# Shaping a minibinder for an Ala-tRNA(Pro) deacylase

The target is an Ala-tRNA(Pro) deacylase from Pseudonocardiaceae, possibly just one domain of it. The site is a strand near its C-terminus, with neighboring loops and helices.

Target sequence: MTGQDGYHAILHLLDAHGTAYRVMEHEPAGPTAEASAQRGHDLTDAAKCLIVELKGETEPKYVLAVVEGHRRVHLKSVRRLFGCSDASLAPAEVAERFGRAKIGSIPPFAFEGALELVVDVRLLDHPTIYFNAARLDRSLELDVRSYLQVAMPRIARIAR

Starting binder: NEDEEEDEEDKKEQRKAFLKMIKFYAEEAEKAAEEGGADGEKAAKNYLKNIKNTQESMAISQQ

Computed backbone of the complex, before any changes:
């Protein structure tokens, strides 16, 4: 259960779809602003990924929430989307398990069947997006249309 | 009253973005259906599901 497994899974997925992407190597960076500086792009083009835990009827529900790098996830919007009574950021251990990556490097791909992928609609106005690819020292540059074809996210308004 | 104007412009821009996404998924669903087979039918169903979810998300954002 390492970032190496998540990184390879992402590349394998993109390669299987014939998707063009650019791998970016950089010094380890977790915070989105720091990673954006390392990559050399506007913070607004970053896809910031957080795992949200929702109170379900019998067991928790988990959401991979993806927003523009300068925004914050609006937990109330996420819980309303799923009709849940409570929402919080998942504990780090849980988030790393679902994201198959360390905190700060969780990519915008949901490889776990129980993990719901939701992307804020405003991120999708950017023609190119940037994100850590399950490693703190590896990122991808990816066309947003290609991202949509591969990830097929649920689209919603979940950022503030 | 500035906050209200920003909210209304925000809602208009977001509605436009949602409609753009609905159009994108509809086009992808058509492509998948035209290619056919089990994989094409599954992909088309997934895109149609995302259209429905995007429509629901747009309705929620307009409340």
């Amino acid at each position: 259960m390492t970032g190496q497994d998540g990184y390879h899974a992402i590349l394998h997925l993109l390669d299987a779809h014939g998707t063009a992407y650019r791998v970016m190597e950089h010094e380890p960076a977790g915070p989105t602003a720091e990673a954006s500086a390392q990559r050399g792009h506007d913070l607004t083009d970053a896809a910031k990924c957080l795992i949200v835990e929702l109170k379900g009827e019998t067991e928790p529900k988990y959401v991979l929430a993806v927003v523009e790098g300068h925004r914050r996830v609006h937990l109330k919007s996420v819980r309303r989307l799923f009709g849940c009574s409570d929402a919080s950021l998942a504990p780090a251990e849980v988030a790393e398990r679902f994201g198959r990556a360390k905190i700060g490097s969780i990519p915008p791909f949901a490889f776990e069947g129980a993990l719901e992928l939701v992307v804020d609609v405003r991120l999708l106005d950017h023609p190119t997006i940037y994100f850590n690819a399950a490693r703190l020292d590896r990122s991808l540059e990816l066309d947003v249309r290609s991202y949509l074809q591969v990830a097929m996210p649920r689209i919603a308004r979940i950022a503030r | 009253n500035e906050d209200e104007e920003e909210d209304e412009e925000d809602k208009k821009e977001q509605r436009k973005a949602f409609l753009k996404m609905i159009k994108f998924y509809a086009e992808e669903a058509e492509k998948a259906a035209e290619e056919g087979g089990a994989d094409g039918e599954k992909a088309a169903k997934n895109y149609l599901k995302n259209i429905k979810n995007t429509q629901e998300s747009m309705a929620i954002s307009q409340q």

The 63-residue binder meets this site with two helices. Every residue mentioned with a number above 63 belongs to the target. All structures and outcomes here are computed predictions, not laboratory measurements. Each round alters the incumbent, the best design so far, and substitutions carry forward only when they yield a new incumbent.

## 1. What does Q14F do?

Q14, in helix 1, hydrogen-bonds to target R157 and rests against it. The substitution is predicted to strengthen binding greatly, giving a new incumbent. F14 touches V121, R122 and R157, probably burying its ring against the valine and the nonpolar stems of the arginines.

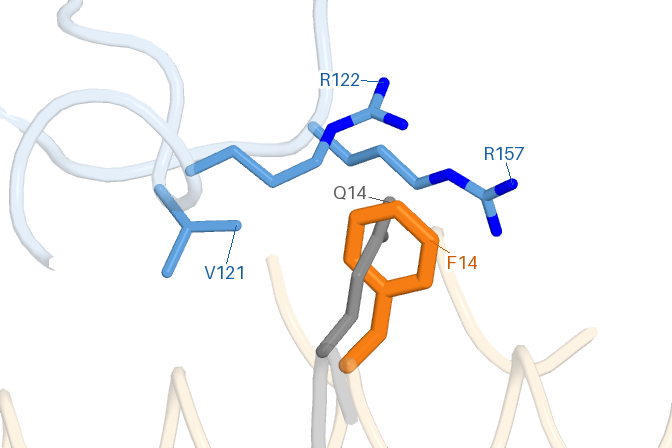
Q14F beside target V121, R122 and R157, with the old side chain gray, the new one orange and target residues blue. Dashes in these pictures mark polar contacts in a single prediction; the text follows the consensus of the predictions, so the two can differ.

## 2. Does A43K make a difference?

A43, in helix 2, has no lasting contact with the target. The variant ranks about level with the incumbent, which stays. Lysine finds no steady partner either, which likely explains the tie.

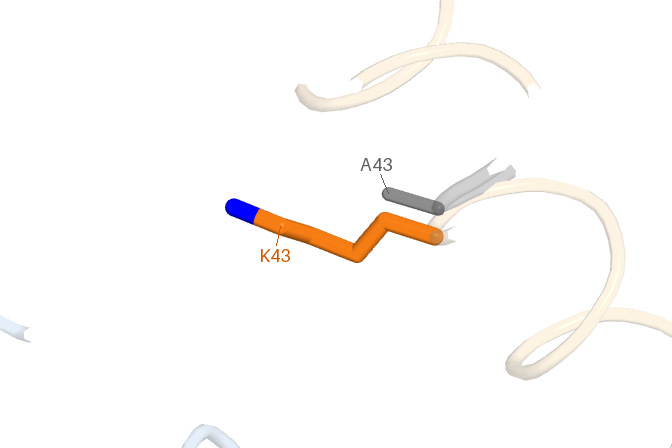
A43K, with no target residue near enough to show.

## 3. How does F18H fare?

F18, in helix 1, lies against target V121, I155, A156 and R157. The variant scores far below the incumbent. Histidine keeps only V121, suggesting that a smaller, more polar ring cannot cover this largely hydrophobic patch.

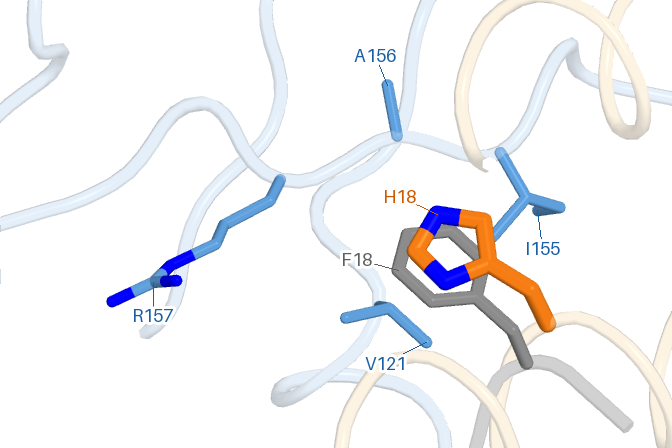
F18H with target V121, I155, A156 and R157.

## 4. What follows from E56F?

E56, in helix 2, forms a salt bridge with target R154. Predicted binding hardly changes, and the incumbent stands. Phenylalanine leans on L81 instead, so a hydrophobic contact may roughly repay the lost charge pair.

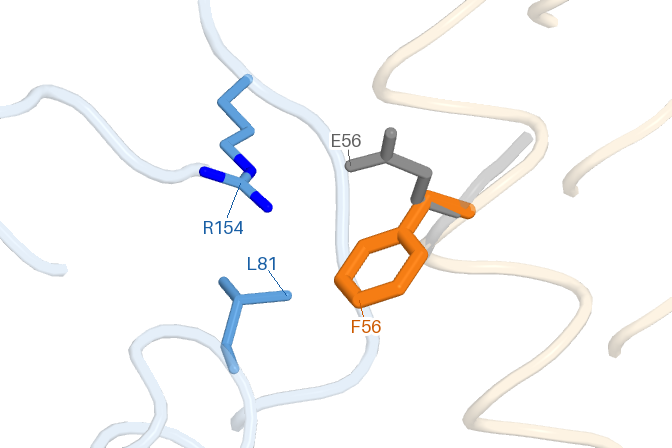
E56F with target L81 and R154.

## 5. What happens with N46F?

N46, in helix 2, rests on target M152. The substitution ranks far worse. F46 still meets M152, but binder N50 loses its hydrogen bond to that residue's backbone, and binder N53 leaves R154. The bulky ring may unsettle helix 2, outweighing some new contacts on helix 1.

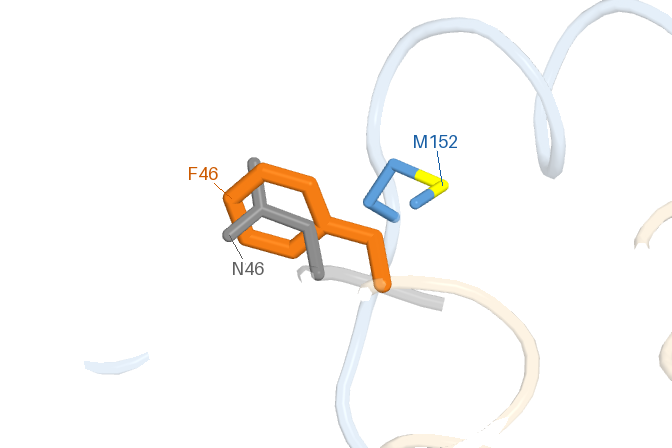
N46F beside target M152.

## 6. How does F14G compare?

F14 sits against target V121, R122 and R157. Removing its side chain is predicted to impair binding severely. Glycine only grazes R157, supporting the idea that this position needs nonpolar bulk; it may also loosen helix 1.

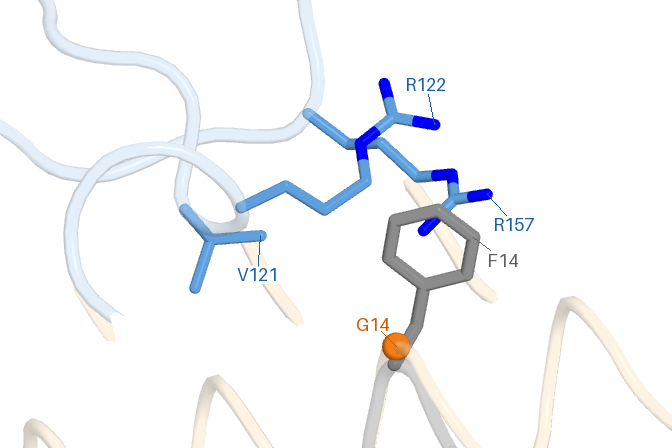
F14G with target V121, R122 and R157.

## 7. What is the effect of T54S?

T54, in helix 2, just brushes target I155. The variant ranks far worse. Serine gains closer contact with I155 and a hydrogen bond to its backbone, but binder F18 loses A156 and R157, and binder E56 loses its salt bridge. Those losses may outweigh the local gain.

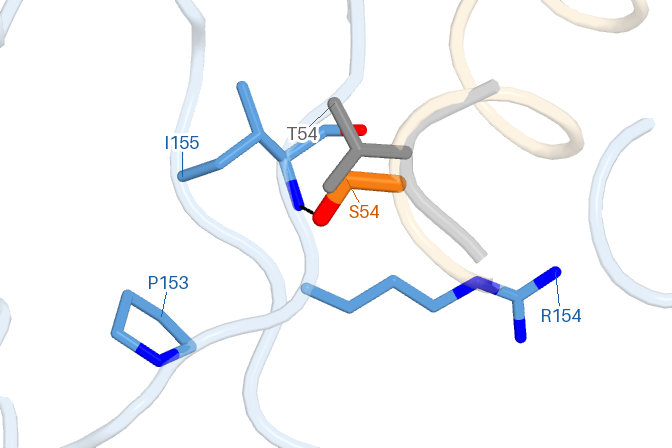
T54S with target P153, R154 and I155.

## 8. Where does F24T rank?

F24, in helix 1, covers target R145, L148 and Q149. The variant scores far below the incumbent and cannot be placed reliably on the target. Threonine is probably too small to replace the ring, and it suits helices less well.

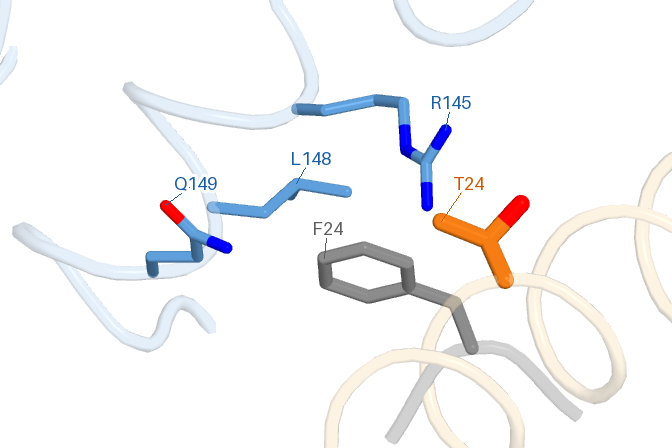
F24T with target R145, L148 and Q149.

## 9. What does F14W change?

This round returns to F14 and its target partners V121, R122 and R157. Tryptophan is predicted to weaken binding. It keeps those partners and adds D120, but binder Y25 loses both L148 and its hydrogen bond to the P153 backbone. The larger ring may disturb the fit farther along helix 1.

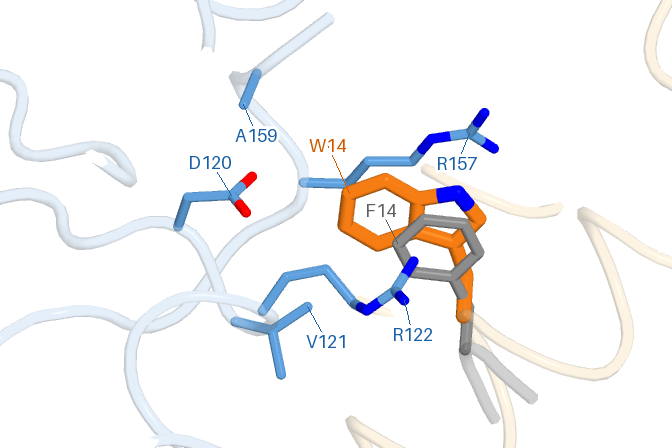
F14W with target D120, V121, R122, R157 and A159.

## 10. Does Y25M matter?

Y25, in helix 1, touches target L148 and I155 and hydrogen-bonds to the P153 backbone. The ranking barely moves, so tyrosine stays. Methionine retains only I155, while binder N50 switches its backbone hydrogen bond from M152 to P153. Nonpolar cover of I155 may be what counts most here.

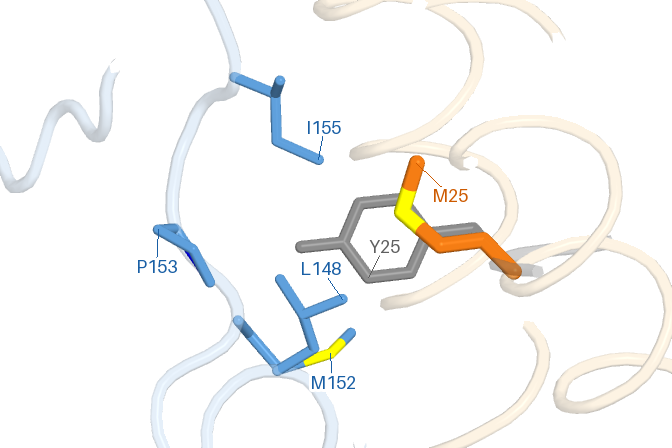
Y25M with target L148, M152, P153 and I155.

## 11. What do F14M and S61D do together?

F14 contacts target V121, R122 and R157, and S61, in helix 2, also touches R157. The pair scores about the same as the incumbent and is not kept. M14 gives up V121, while D61 adds a salt bridge to R157. A loss and a gain may cancel, but neither substitution is tested alone.

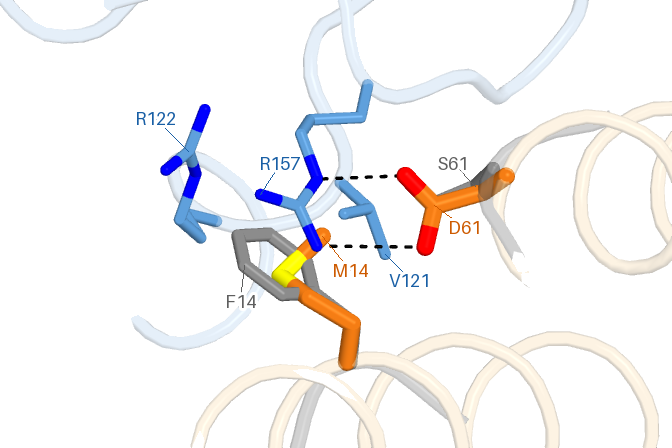
F14M and S61D with target V121, R122 and R157.

## 12. How does F24K fare?

The ring of F24 lies across target R145, L148 and Q149. Lysine ranks far worse, and no dependable binding arrangement emerges. A positive charge near R145 may be unwelcome, but the similar result with threonine points to loss of the ring as the shared cause.

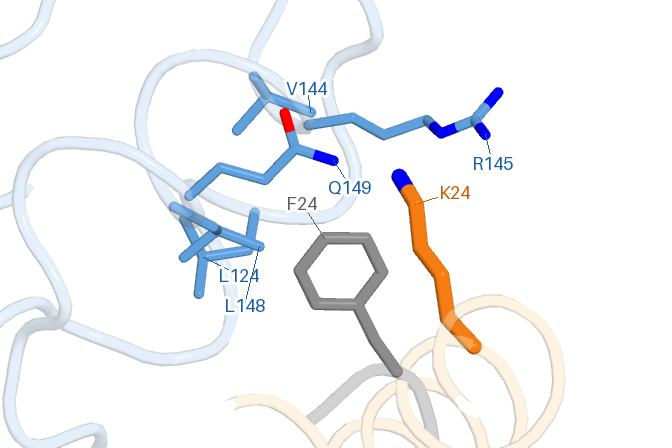
F24K with target L124, V144, R145, L148 and Q149.

## 13. What comes of Y47D?

Y47, in helix 2, leans on target M152. The substitution is predicted to weaken binding sharply, and the binder's placement becomes uncertain. Aromatic rings pair well with methionine, and a short, charged aspartate is likely a poor stand-in.

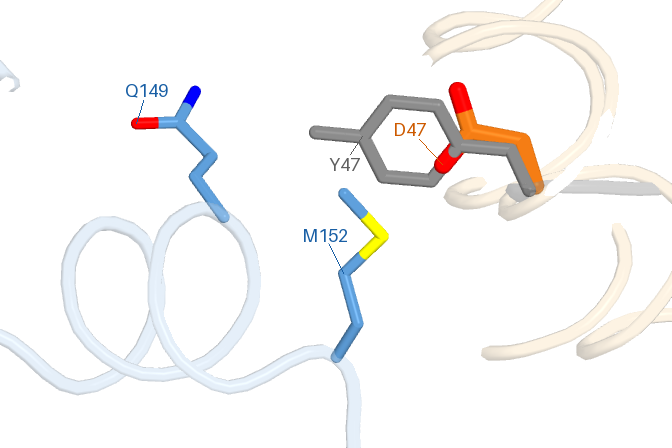
Y47D, with the variant overlaid on the earlier design's pose, near target Q149 and M152.

## 14. How does E28F compare?

E28, in helix 1, touches target Q149 and hydrogen-bonds to it. The variant ranks better and becomes the incumbent. F28 spreads over R145, L148 and Q149, plausibly extending the nonpolar patch begun by binder F24. Binder E27 also gains a salt bridge to R145, though helix 2 sheds some contacts.

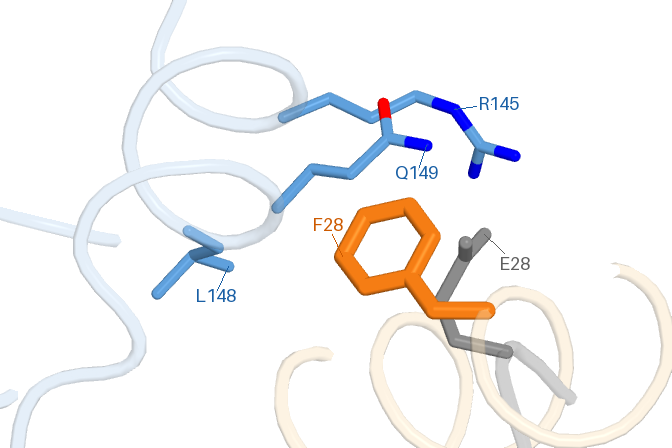
E28F with target R145, L148 and Q149.

## 15. What happens with D3L?

D3, in the binder's N-terminal loop, has no steady target partner. Predicted binding is essentially unchanged, and the incumbent remains. Leucine also makes no lasting contact, presumably because it lies outside the interface.

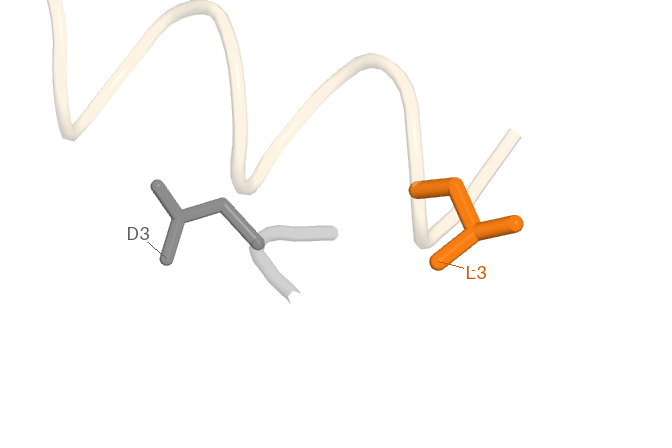
D3L, with the old binder overlaid on the new pose and no target residue near enough to show.

## 16. What does N50H do?

In the incumbent, N50 of helix 2 only skims target M152, P153 and R154. Histidine scores far below it. H50 presses on M152 and P153 and hydrogen-bonds to their backbones, but the binder shifts, with F14 losing R122 and F18 losing V121. The new bonds seem to come at the expense of helix 1's fit.

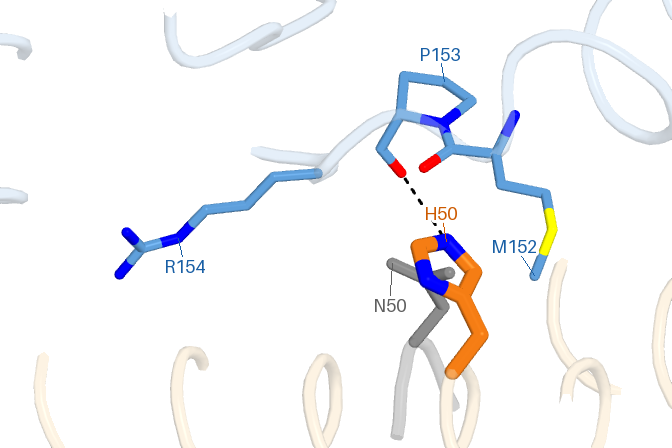
N50H with target M152, P153 and R154.

## 17. What is the effect of E27I?

E27, in helix 1, forms a salt bridge with target R145. The variant roughly ties with the incumbent and is set aside. Isoleucine holds no steady contact, so the bridge probably contributes little.

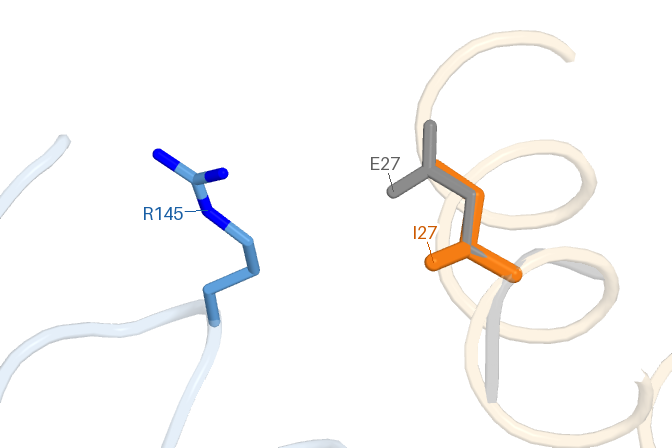
E27I beside target R145.

## 18. What do N50L and S57E do together?

N50 lightly touches target M152, P153 and R154, while S57, also in helix 2, meets A156 and hydrogen-bonds to the I155 backbone. The pair is predicted to improve binding, and both are kept. L50 settles against M152 and R154, and E57 forms a salt bridge with R80 while touching L81 and A156. Nonpolar contact and charge pairing could each help, but their shares cannot be separated.

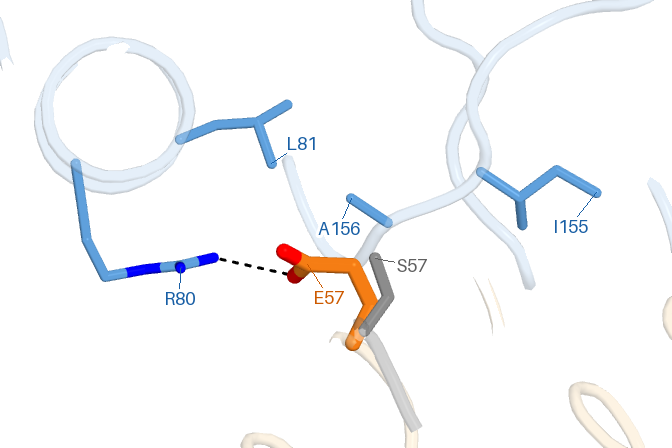
S57E with target R80, L81, I155 and A156.

## Which design ranks best overall?

The best design carries Q14F, E28F, N50L and S57E. It ranks far better than the start, and its interface is predicted with confidence.

Final binder: NEDEEEDEEDKKEFRKAFLKMIKFYAEFAEKAAEEGGADGEKAAKNYLKLIKNTQEEMAISQQ

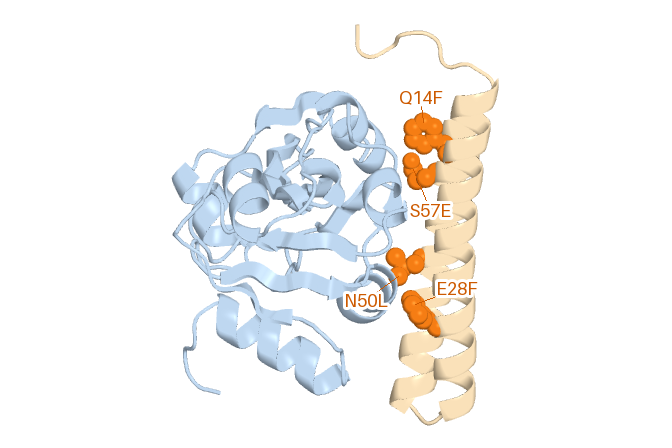
The final complex, with the target pale blue, the binder pale orange and side chains that differ from the start as orange spheres.

## What does this target want from a binder?

The predictions favor an aromatic face on helix 1: F14 and F18 around target V121 and R157, and F24 and F28 over R145 and L148. At position 14, phenylalanine outranks glutamine, glycine and tryptophan, while position 25 accepts tyrosine or methionine against I155. On helix 2, they favor N46 and Y47 beside target M152, threonine at 54, and the combination of nonpolar L50 with acidic E57, which reaches R80.

They disfavor small or polar replacements for the rings at 14, 18, 24 and 47, as well as phenylalanine at 46, histidine at 50 and serine at 54. Added hydrogen bonds bring no predicted benefit in the variants where F18 loses part of its footing. The salt bridges from 27 and 56 appear dispensable, and the substitutions at 3 and 43, away from the target, make little difference.